# A minibinder against a Chitinophagaceae response regulator

A histidine in a loop, just ahead of a helix bearing isoleucine and phenylalanine, marks the site studied here. The target was a response regulator transcription factor from a Chitinophagaceae bacterium, and the binder was an 80-residue helical miniprotein.

Target sequence: MRNDTFVVAPTMKHTSHITVALVDDHKIFRQGLIEVLNHLGYTVAIEASNGRELLEKLENRDLPTICILDIHMPEMDGFETTRQLSSKYPGIKILAFSTDNTDVSVSKVISCGAHGFLEKGGSLEDISGSLTAILDGSSDQPRAGTKHPV

Starting binder: DPGAYIMANFRLATPYSELLDAREEFRRRRAAGEDVDEDRARIEALKAEVRRLAEEVERIPMASGPRARRNLAEVRRILQ

Predicted complex (target, then binder):
């Protein structure tokens, strides 16, 4: 449903055909973010509590358009997950999501293949803006959460 | 108002996830024999923030479904 000539009225945002994989080890945060994403018109097709679970689920399913990935996870850290996801599934866009916004952490996750970075605790507008920027073809120049757009 | 609930709940969920991480880190450091005084102080600060935000969510009665009620009950239990 990448380009839909039969838009539902009232106008559904064109994001309804975009599928999201969401990886975070905290149930209540995941549920809250799913509600946010649904409110913004995105479909969460895959939930995982860690990178290993995500990679296992991807082996047997249609691939998501974008993965929102918490880089601070215990078993397989988000940097390693980002690297493997980028290597195995280069078509998937990757938005890193974390409370750690140091220039070192941002640079590292981007070097692992992330297309953007967003600090947790941002507004709905921050989340929507980051997703839109990654999905509209700006993916060659990933953005950090609080940094200026390219 | 679903938008008000979604906003308030998301503001709560972030520091709540930080609180859970801080508690897990506290347990690991204590088991390793490390000093946990700063971890305790961080946990208490996060509890205060989570308590305030949970009160904001609880004031939104129209947003409460069974899942929201279960999640708030879990949050309250962890705050004890």
């Amino acid at each position: 449903m990448r380009n839909d000539t039969f838009v539902v009225a009232p106008t559904m945002k064109h994001t309804s055909h975009i599928t999201v994989a969401l990886v975070d080890d905290h149930k209540i945060f995941r549920q809250g973010l799913i509600e946010v994403l649904n409110h913004l018109g995105y479909t969460v097709a895959i939930e995982a509590s860690n990178g290993r679970e995500l990679l296992e689920k991807l082996e047997n399913r249609d691939l998501p358009t974008i993965c929102i990935l918490d880089i601070h996870m215990p078993e397989m850290d988000g940097f390693e997950t980002t690297r493997q996801l980028s290597s195995k599934y280069p078509g998937i866009k990757i938005l890193a999501f974390s409370t750690d916004n140091t220039d070192v952490s941002v640079s590292k996750v981007i070097s692992c293949g992330a297309h953007g970075f967003l600090e947790k605790g941002g507004s709905l507008e921050d989340i929507s803006g980051s997703l839109t920027a990654i999905l509209d073809g700006s993916s060659d120049q990933p953005r950090a959460g609080t940094k200026h757009p390219v | 108002d679903p938008g008000a609930y979604i906003m308030a709940n998301f503001r709560l969920a972030t520091p709540y996830s930080e609180l859970l991480d801080a508690r897990e880190e506290f347990r690991r450091r204590r088991a390793a024999g490390e000093d946990v005084d700063e971890d305790r102080a961080r946990i208490e600060a996060l509890k205060a923030e989570v308590r305030r935000l949970a009160e904001e969510v609880e004031r939104i009665p129209m947003a409460s479904g069974p899942r929201a009620r279960r999640n708030l009950a879990e949050v309250r239990r962890i705050l004890q």

All structures and binding outcomes were computational estimates, and none was measured.

The binder's first helix lay across the site, with Phe10 against target Phe29, Leu33, Val36 and Ile127, and Ser17, Leu20 and Asp21 around target His26. Its third helix met target Ile28 and Gln31. Each variant was made from, and compared with, the running best, initially the starting design.

## 1. Val75→Leu

Changing Val75, in the binder's third helix, to leucine was expected to reduce affinity sharply. Valine had only grazed target Ile28, and the variant yielded no reliable bound model. The longer side chain may have crowded the helices, but without a model the cause remained uncertain.

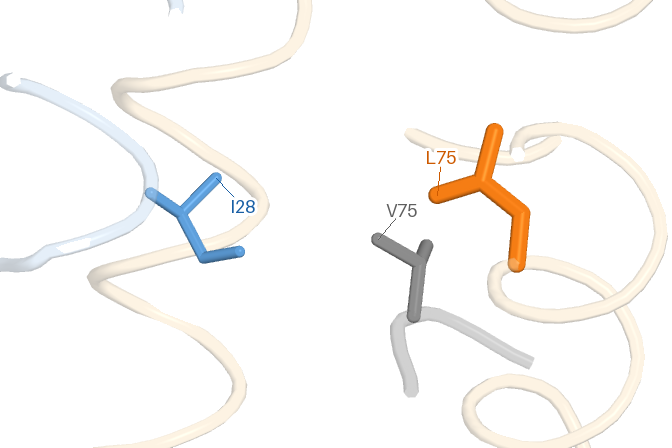
Val75→Leu beside target Ile28, with the old side chain gray, the new one orange and target residues blue. The close-ups each come from a single predicted structure, whose polar contacts are dashed; some don't hold up in repeat predictions, and the text doesn't count them.

## 2. Leu20→Ile and Asn71→Tyr

Together, Leu20→Ile in the first helix and Asn71→Tyr in the third were expected to reduce affinity greatly. Leucine had rested on target His26, while asparagine had touched target Ile28 and hydrogen-bonded to Gln31. The complex could not be modelled with confidence, so neither the altered branching nor the bulky ring could be singled out.

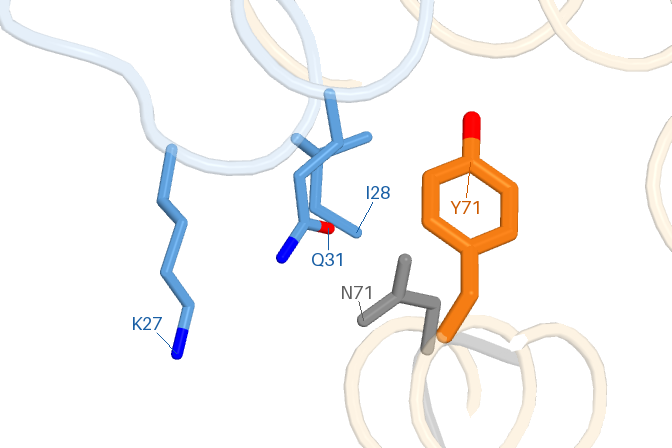
Asn71→Tyr with target Lys27, Ile28 and Gln31.

## 3. Asn9→Leu

A reduction in affinity was expected from Asn9→Leu in the first helix. Asparagine had skimmed target Gly32 and Glu35, whereas leucine settled against Gly32. Binder Tyr5 and Arg67 gained hydrogen bonds, but Phe10 lost contact with target Val36, and Ala13 with target Ile28. The pose seemed to have shifted at the expense of central packing.

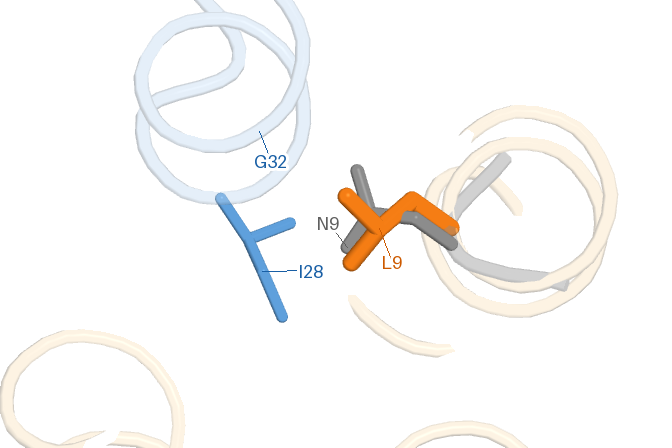
Asn9→Leu near target Ile28 and Gly32, with the old binder laid onto the new pose.

## 4. Asp21→Glu

Lengthening the first helix's Asp21 to glutamate was expected to reduce affinity severely. Aspartate had hydrogen-bonded to target His26, despite the like charge of nearby target Asp25. Glutamate still touched His26 but lost the bond and approached target Asp70, while binder Ser17 bonded to the histidine instead. Reaching toward another acid may have been costly, though the contacts did not clearly explain so large a drop.

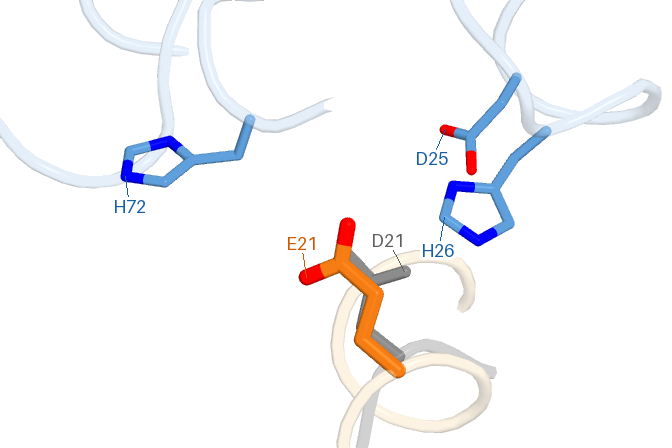
Asp21→Glu among target Asp25, His26 and His72.

## 5. Tyr5→Phe

Tyr5→Phe, early in the first helix, was expected to leave affinity essentially unchanged. Both rings merely brushed target Glu35, suggesting that the hydroxyl contributed little. The edit was not kept.

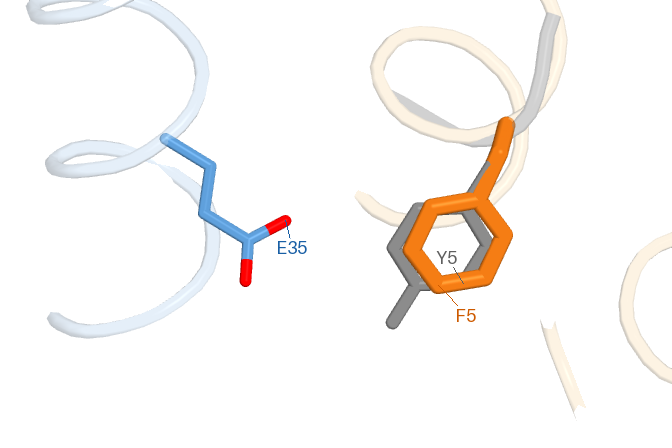
Tyr5→Phe beside target Glu35.

## 6. Asn9→Ser and Asp21→Ser

The first-helix pair Asn9→Ser and Asp21→Ser was expected to reduce affinity markedly. Neither serine held a steady target contact, so position 21 lost its bond to target His26. Binder Ala13 and Thr14 also lost packing, and Arg67 replaced Asn71 as the hydrogen-bond partner of target Gln31. The rearrangement could not be assigned to either edit alone.

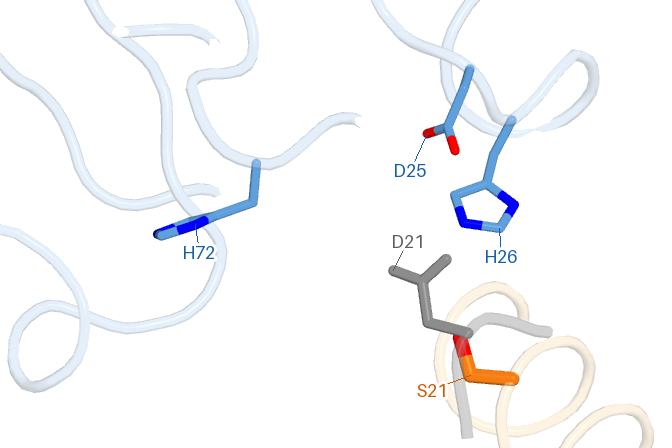
Asp21→Ser with target Asp25, His26 and His72.

## 7. Asp21→Gln and Asn71→Ile

Combining Asp21→Gln and Asn71→Ile was expected to bring a steep reduction in affinity. The original residues had anchored the first and third helices through hydrogen bonds to target His26 and Gln31, respectively. Isoleucine cannot form such a side-chain bond, but no dependable pose emerged to show what had happened.

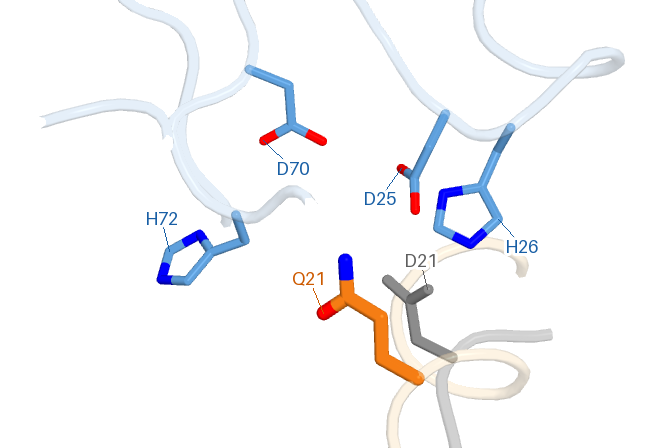
Asp21→Gln near target Asp25, His26, Asp70 and His72.

## 8. Asn71→Thr

On its own, Asn71→Thr in the third helix was expected to reduce affinity. Threonine preserved the contact with target Ile28 but lost the hydrogen bond to target Gln31, probably because its hydroxyl has less reach than an amide. This suggested that the bond mattered, consistent with the earlier replacements here. The starting design remained the running best.

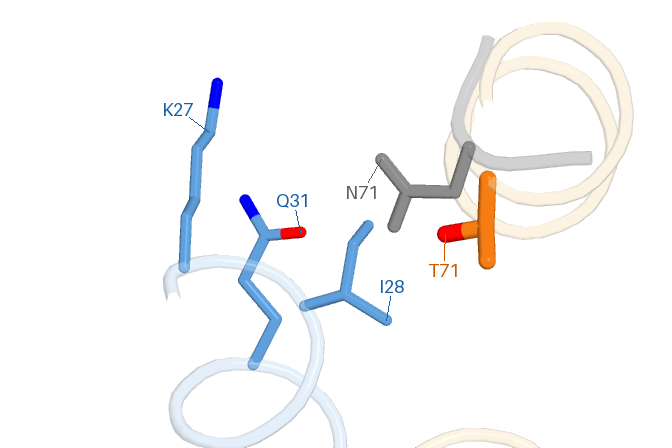
Asn71→Thr with target Lys27, Ile28 and Gln31.

## 9. Gly3→Leu

Gly3→Leu, at the start of the first helix, was expected to enhance affinity. Glycine had scarcely reached target His39, whereas leucine lay against it. An imidazole ring offers a flat surface for aliphatic packing, and leucine also favors a helix more than glycine does, so both effects may have helped. This variant became the running best.

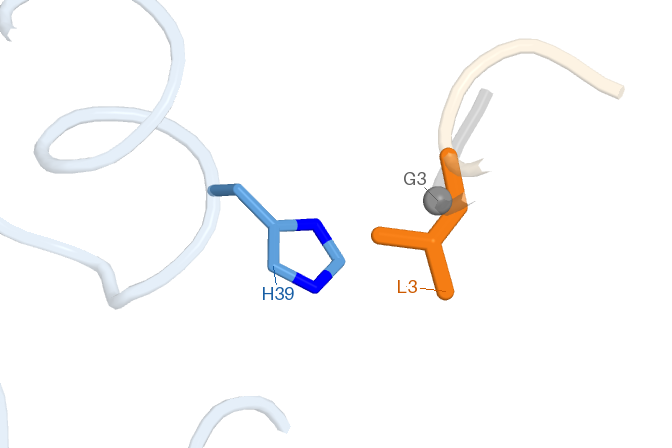
Gly3→Leu beside target His39.

## 10. Glu18→Phe

Enhanced affinity was expected when the first helix's Glu18 became phenylalanine. Glutamate had touched target Thr99; the ring covered both Thr99 and Lys120, and binder Ser17 gained contact with target Phe29. Threonine's methyl group and lysine's hydrocarbon stem plausibly made these polar loop residues a good seat for an aromatic ring. The edit was carried forward with Leu3.

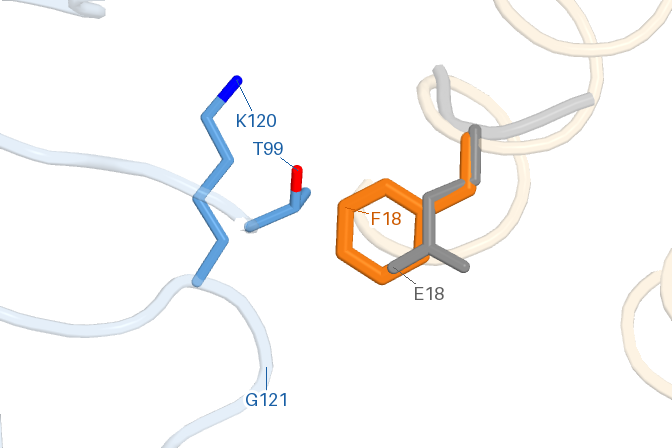
Glu18→Phe with target Thr99, Lys120 and Gly121.

## 11. Met7→Lys and Pro15→Lys

Met7→Lys and Pro15→Lys, both in the first helix, were jointly expected to enhance affinity. In the running best, Met7 touched target Leu124 only lightly. Lys7 lay along that leucine and formed a salt bridge with target Glu125, although binder Ile6 lost contact with target Glu35 and binder Glu24 came near target Asp25.

Position 15 had no steady target contact before or after, but removing proline may have steadied the helix. The separate contributions were unresolved, and both edits entered the running best.

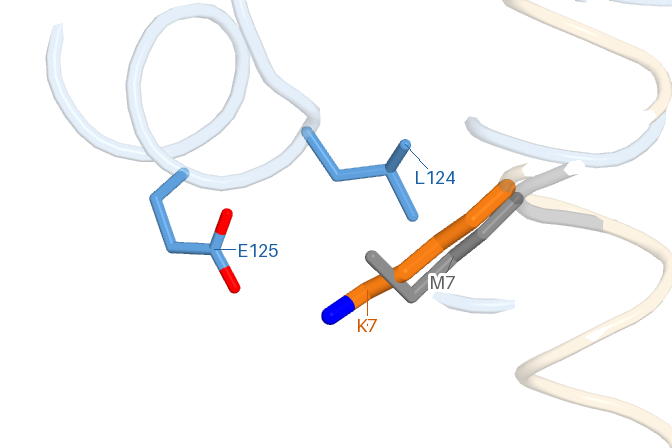
Met7→Lys beside target Leu124 and Glu125.

## 12. Phe18→Trp

Little change in affinity was expected from Phe18→Trp. Tryptophan kept the contact with target Thr99, reached Glu119 and hydrogen-bonded to the backbone of Lys120 in place of packing on that residue. Binder Asp21 gained a bond to target Thr99 but lost packing on His26. These exchanges apparently balanced, and phenylalanine was retained.

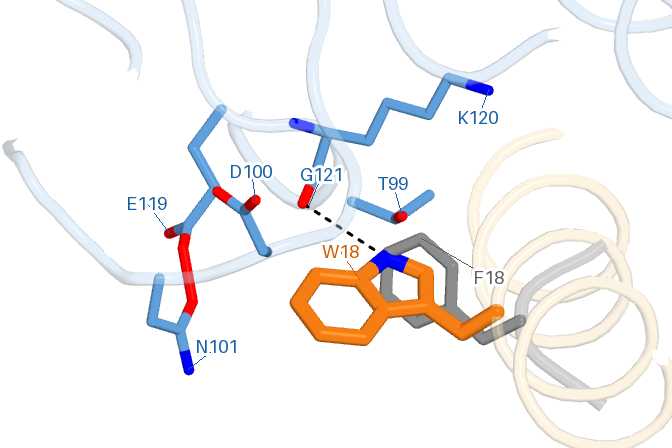
Phe18→Trp with target Thr99, Glu119, Lys120 and Gly121.

## 13. Leu20→Tyr

Replacing the first helix's Leu20 with tyrosine was expected to reduce affinity. Both side chains rested on target His26. With tyrosine, however, binder Ser17 lost contact with target Phe29, and binder Asp21 its packing on His26. The ring may have displaced its neighbors, outweighing a new contact between binder Arg67 and target Gln31.

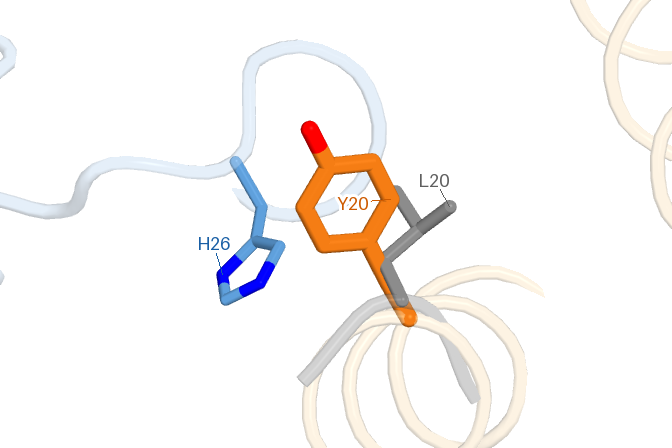
Leu20→Tyr beside target His26.

## 14. Asp21→Gly and Glu24→Thr

Asp21→Gly and Glu24→Thr, late in the first helix, were expected to leave affinity about level. Glycine hardly touched target His26, which bonded to binder Ser17 instead, and threonine made no steady target contact. Removing both acids near target Asp25 may have offset the lost contacts. Asp21 thus appeared dispensable in this setting, but neither edit was kept.

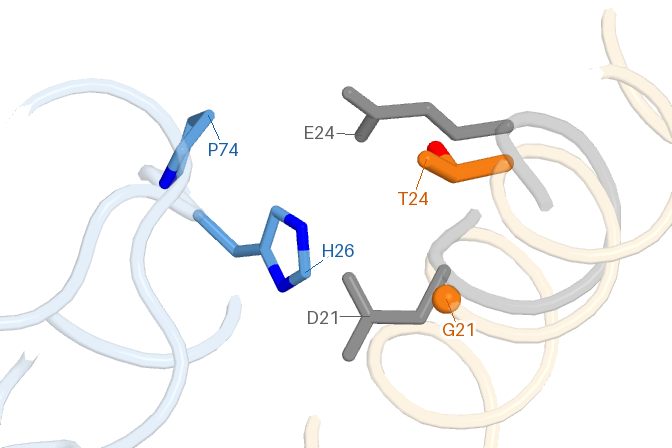
Asp21→Gly and Glu24→Thr with target His26 and Pro74.

## 15. Phe10→Tyr and Ala13→Gly

No appreciable shift in affinity was expected from Phe10→Tyr with Ala13→Gly, midway along the first helix. Tyrosine retained phenylalanine's contacts with target Phe29, Leu33, Val36 and Ile127, losing that with Gly32. Glycine only grazed target Ile28, where alanine had packed, and binder Glu24 no longer lay near target Asp25. The preserved aromatic packing probably sustained the interface, and the running best stood.

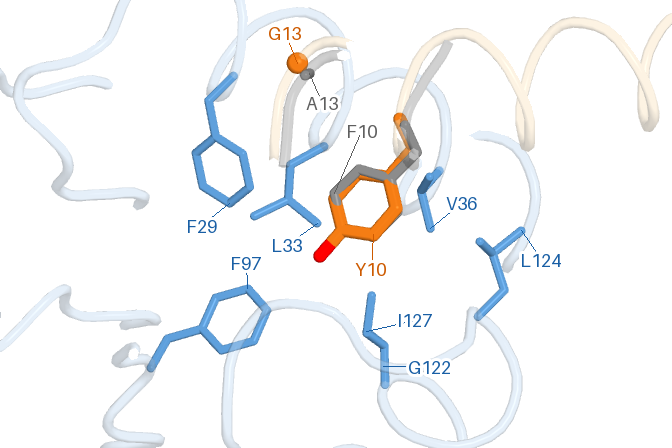
Phe10→Tyr and Ala13→Gly with target Phe29, Leu33, Val36 and Ile127.

## 16. Asp21→Met and Arg67→Glu

With Asp21→Met in the first helix and Arg67→Glu in the third, affinity was expected to stay much the same. Methionine packed against target His26 and Thr99, removing a charge near Asp25, while binder Ser17 took over the bond to His26. Position 67 traded a salt bridge with target Glu35 for a hydrogen bond to target Gln31. Gains and losses may have cancelled, and the pair was not adopted.

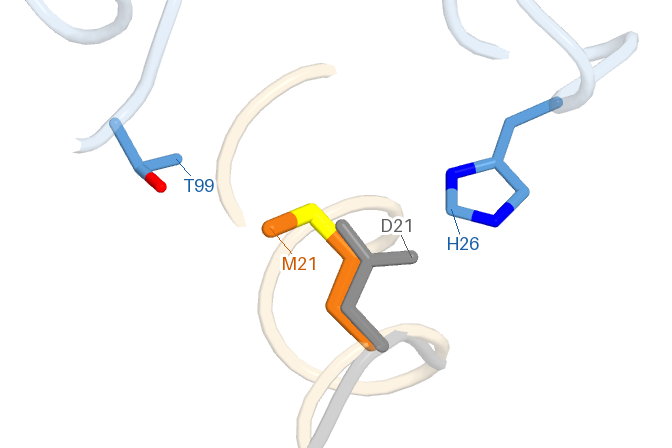
Asp21→Met with target His26 and Thr99.

## What the target wanted

The best design overall was variant 11, carrying Gly3→Leu, Met7→Lys, Pro15→Lys and Glu18→Phe. Its interface was confidently modelled, and the edits were expected to enhance affinity greatly over the start.

Final binder: DPLAYIKANFRLATKYSFLLDAREEFRRRRAAGEDVDEDRARIEALKAEVRRLAEEVERIPMASGPRARRNLAEVRRILQ

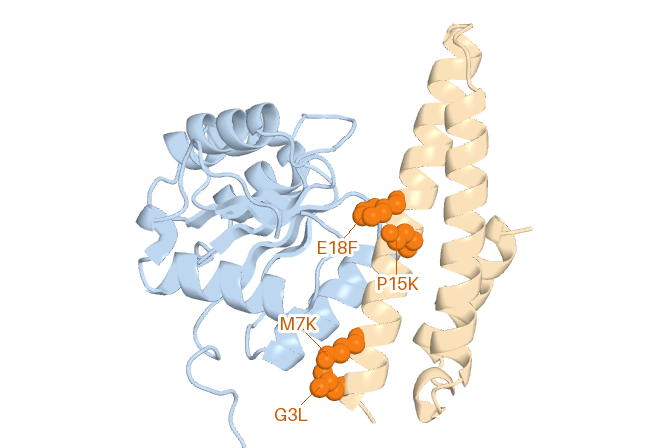
The final complex, with the target pale blue, the binder pale orange and side chains that differ from the start as orange spheres.

The predictions favored an aromatic residue at binder position 10, on the hydrophobic patch around target Phe29, with added packing on either side: leucine at 3 against target His39, and phenylalanine or tryptophan at 18 against the target's Thr99 and Lys120 loops. Lysine at 7, beside target Leu124 and Glu125, was favored in combination with lysine replacing proline at 15.

They also favored keeping binder Leu20 on target His26 and binder Asn71 bonded to target Gln31, while arguing against leucine at 9 or 75, tyrosine at 20 and threonine at 71. Position 21 depended on context: glutamate was strongly disfavored, as were the pairs containing serine or glutamine, yet glycine and methionine were tolerated alongside other edits in a later design. Overall, the models favored new contacts at the margins that left the central packing in place.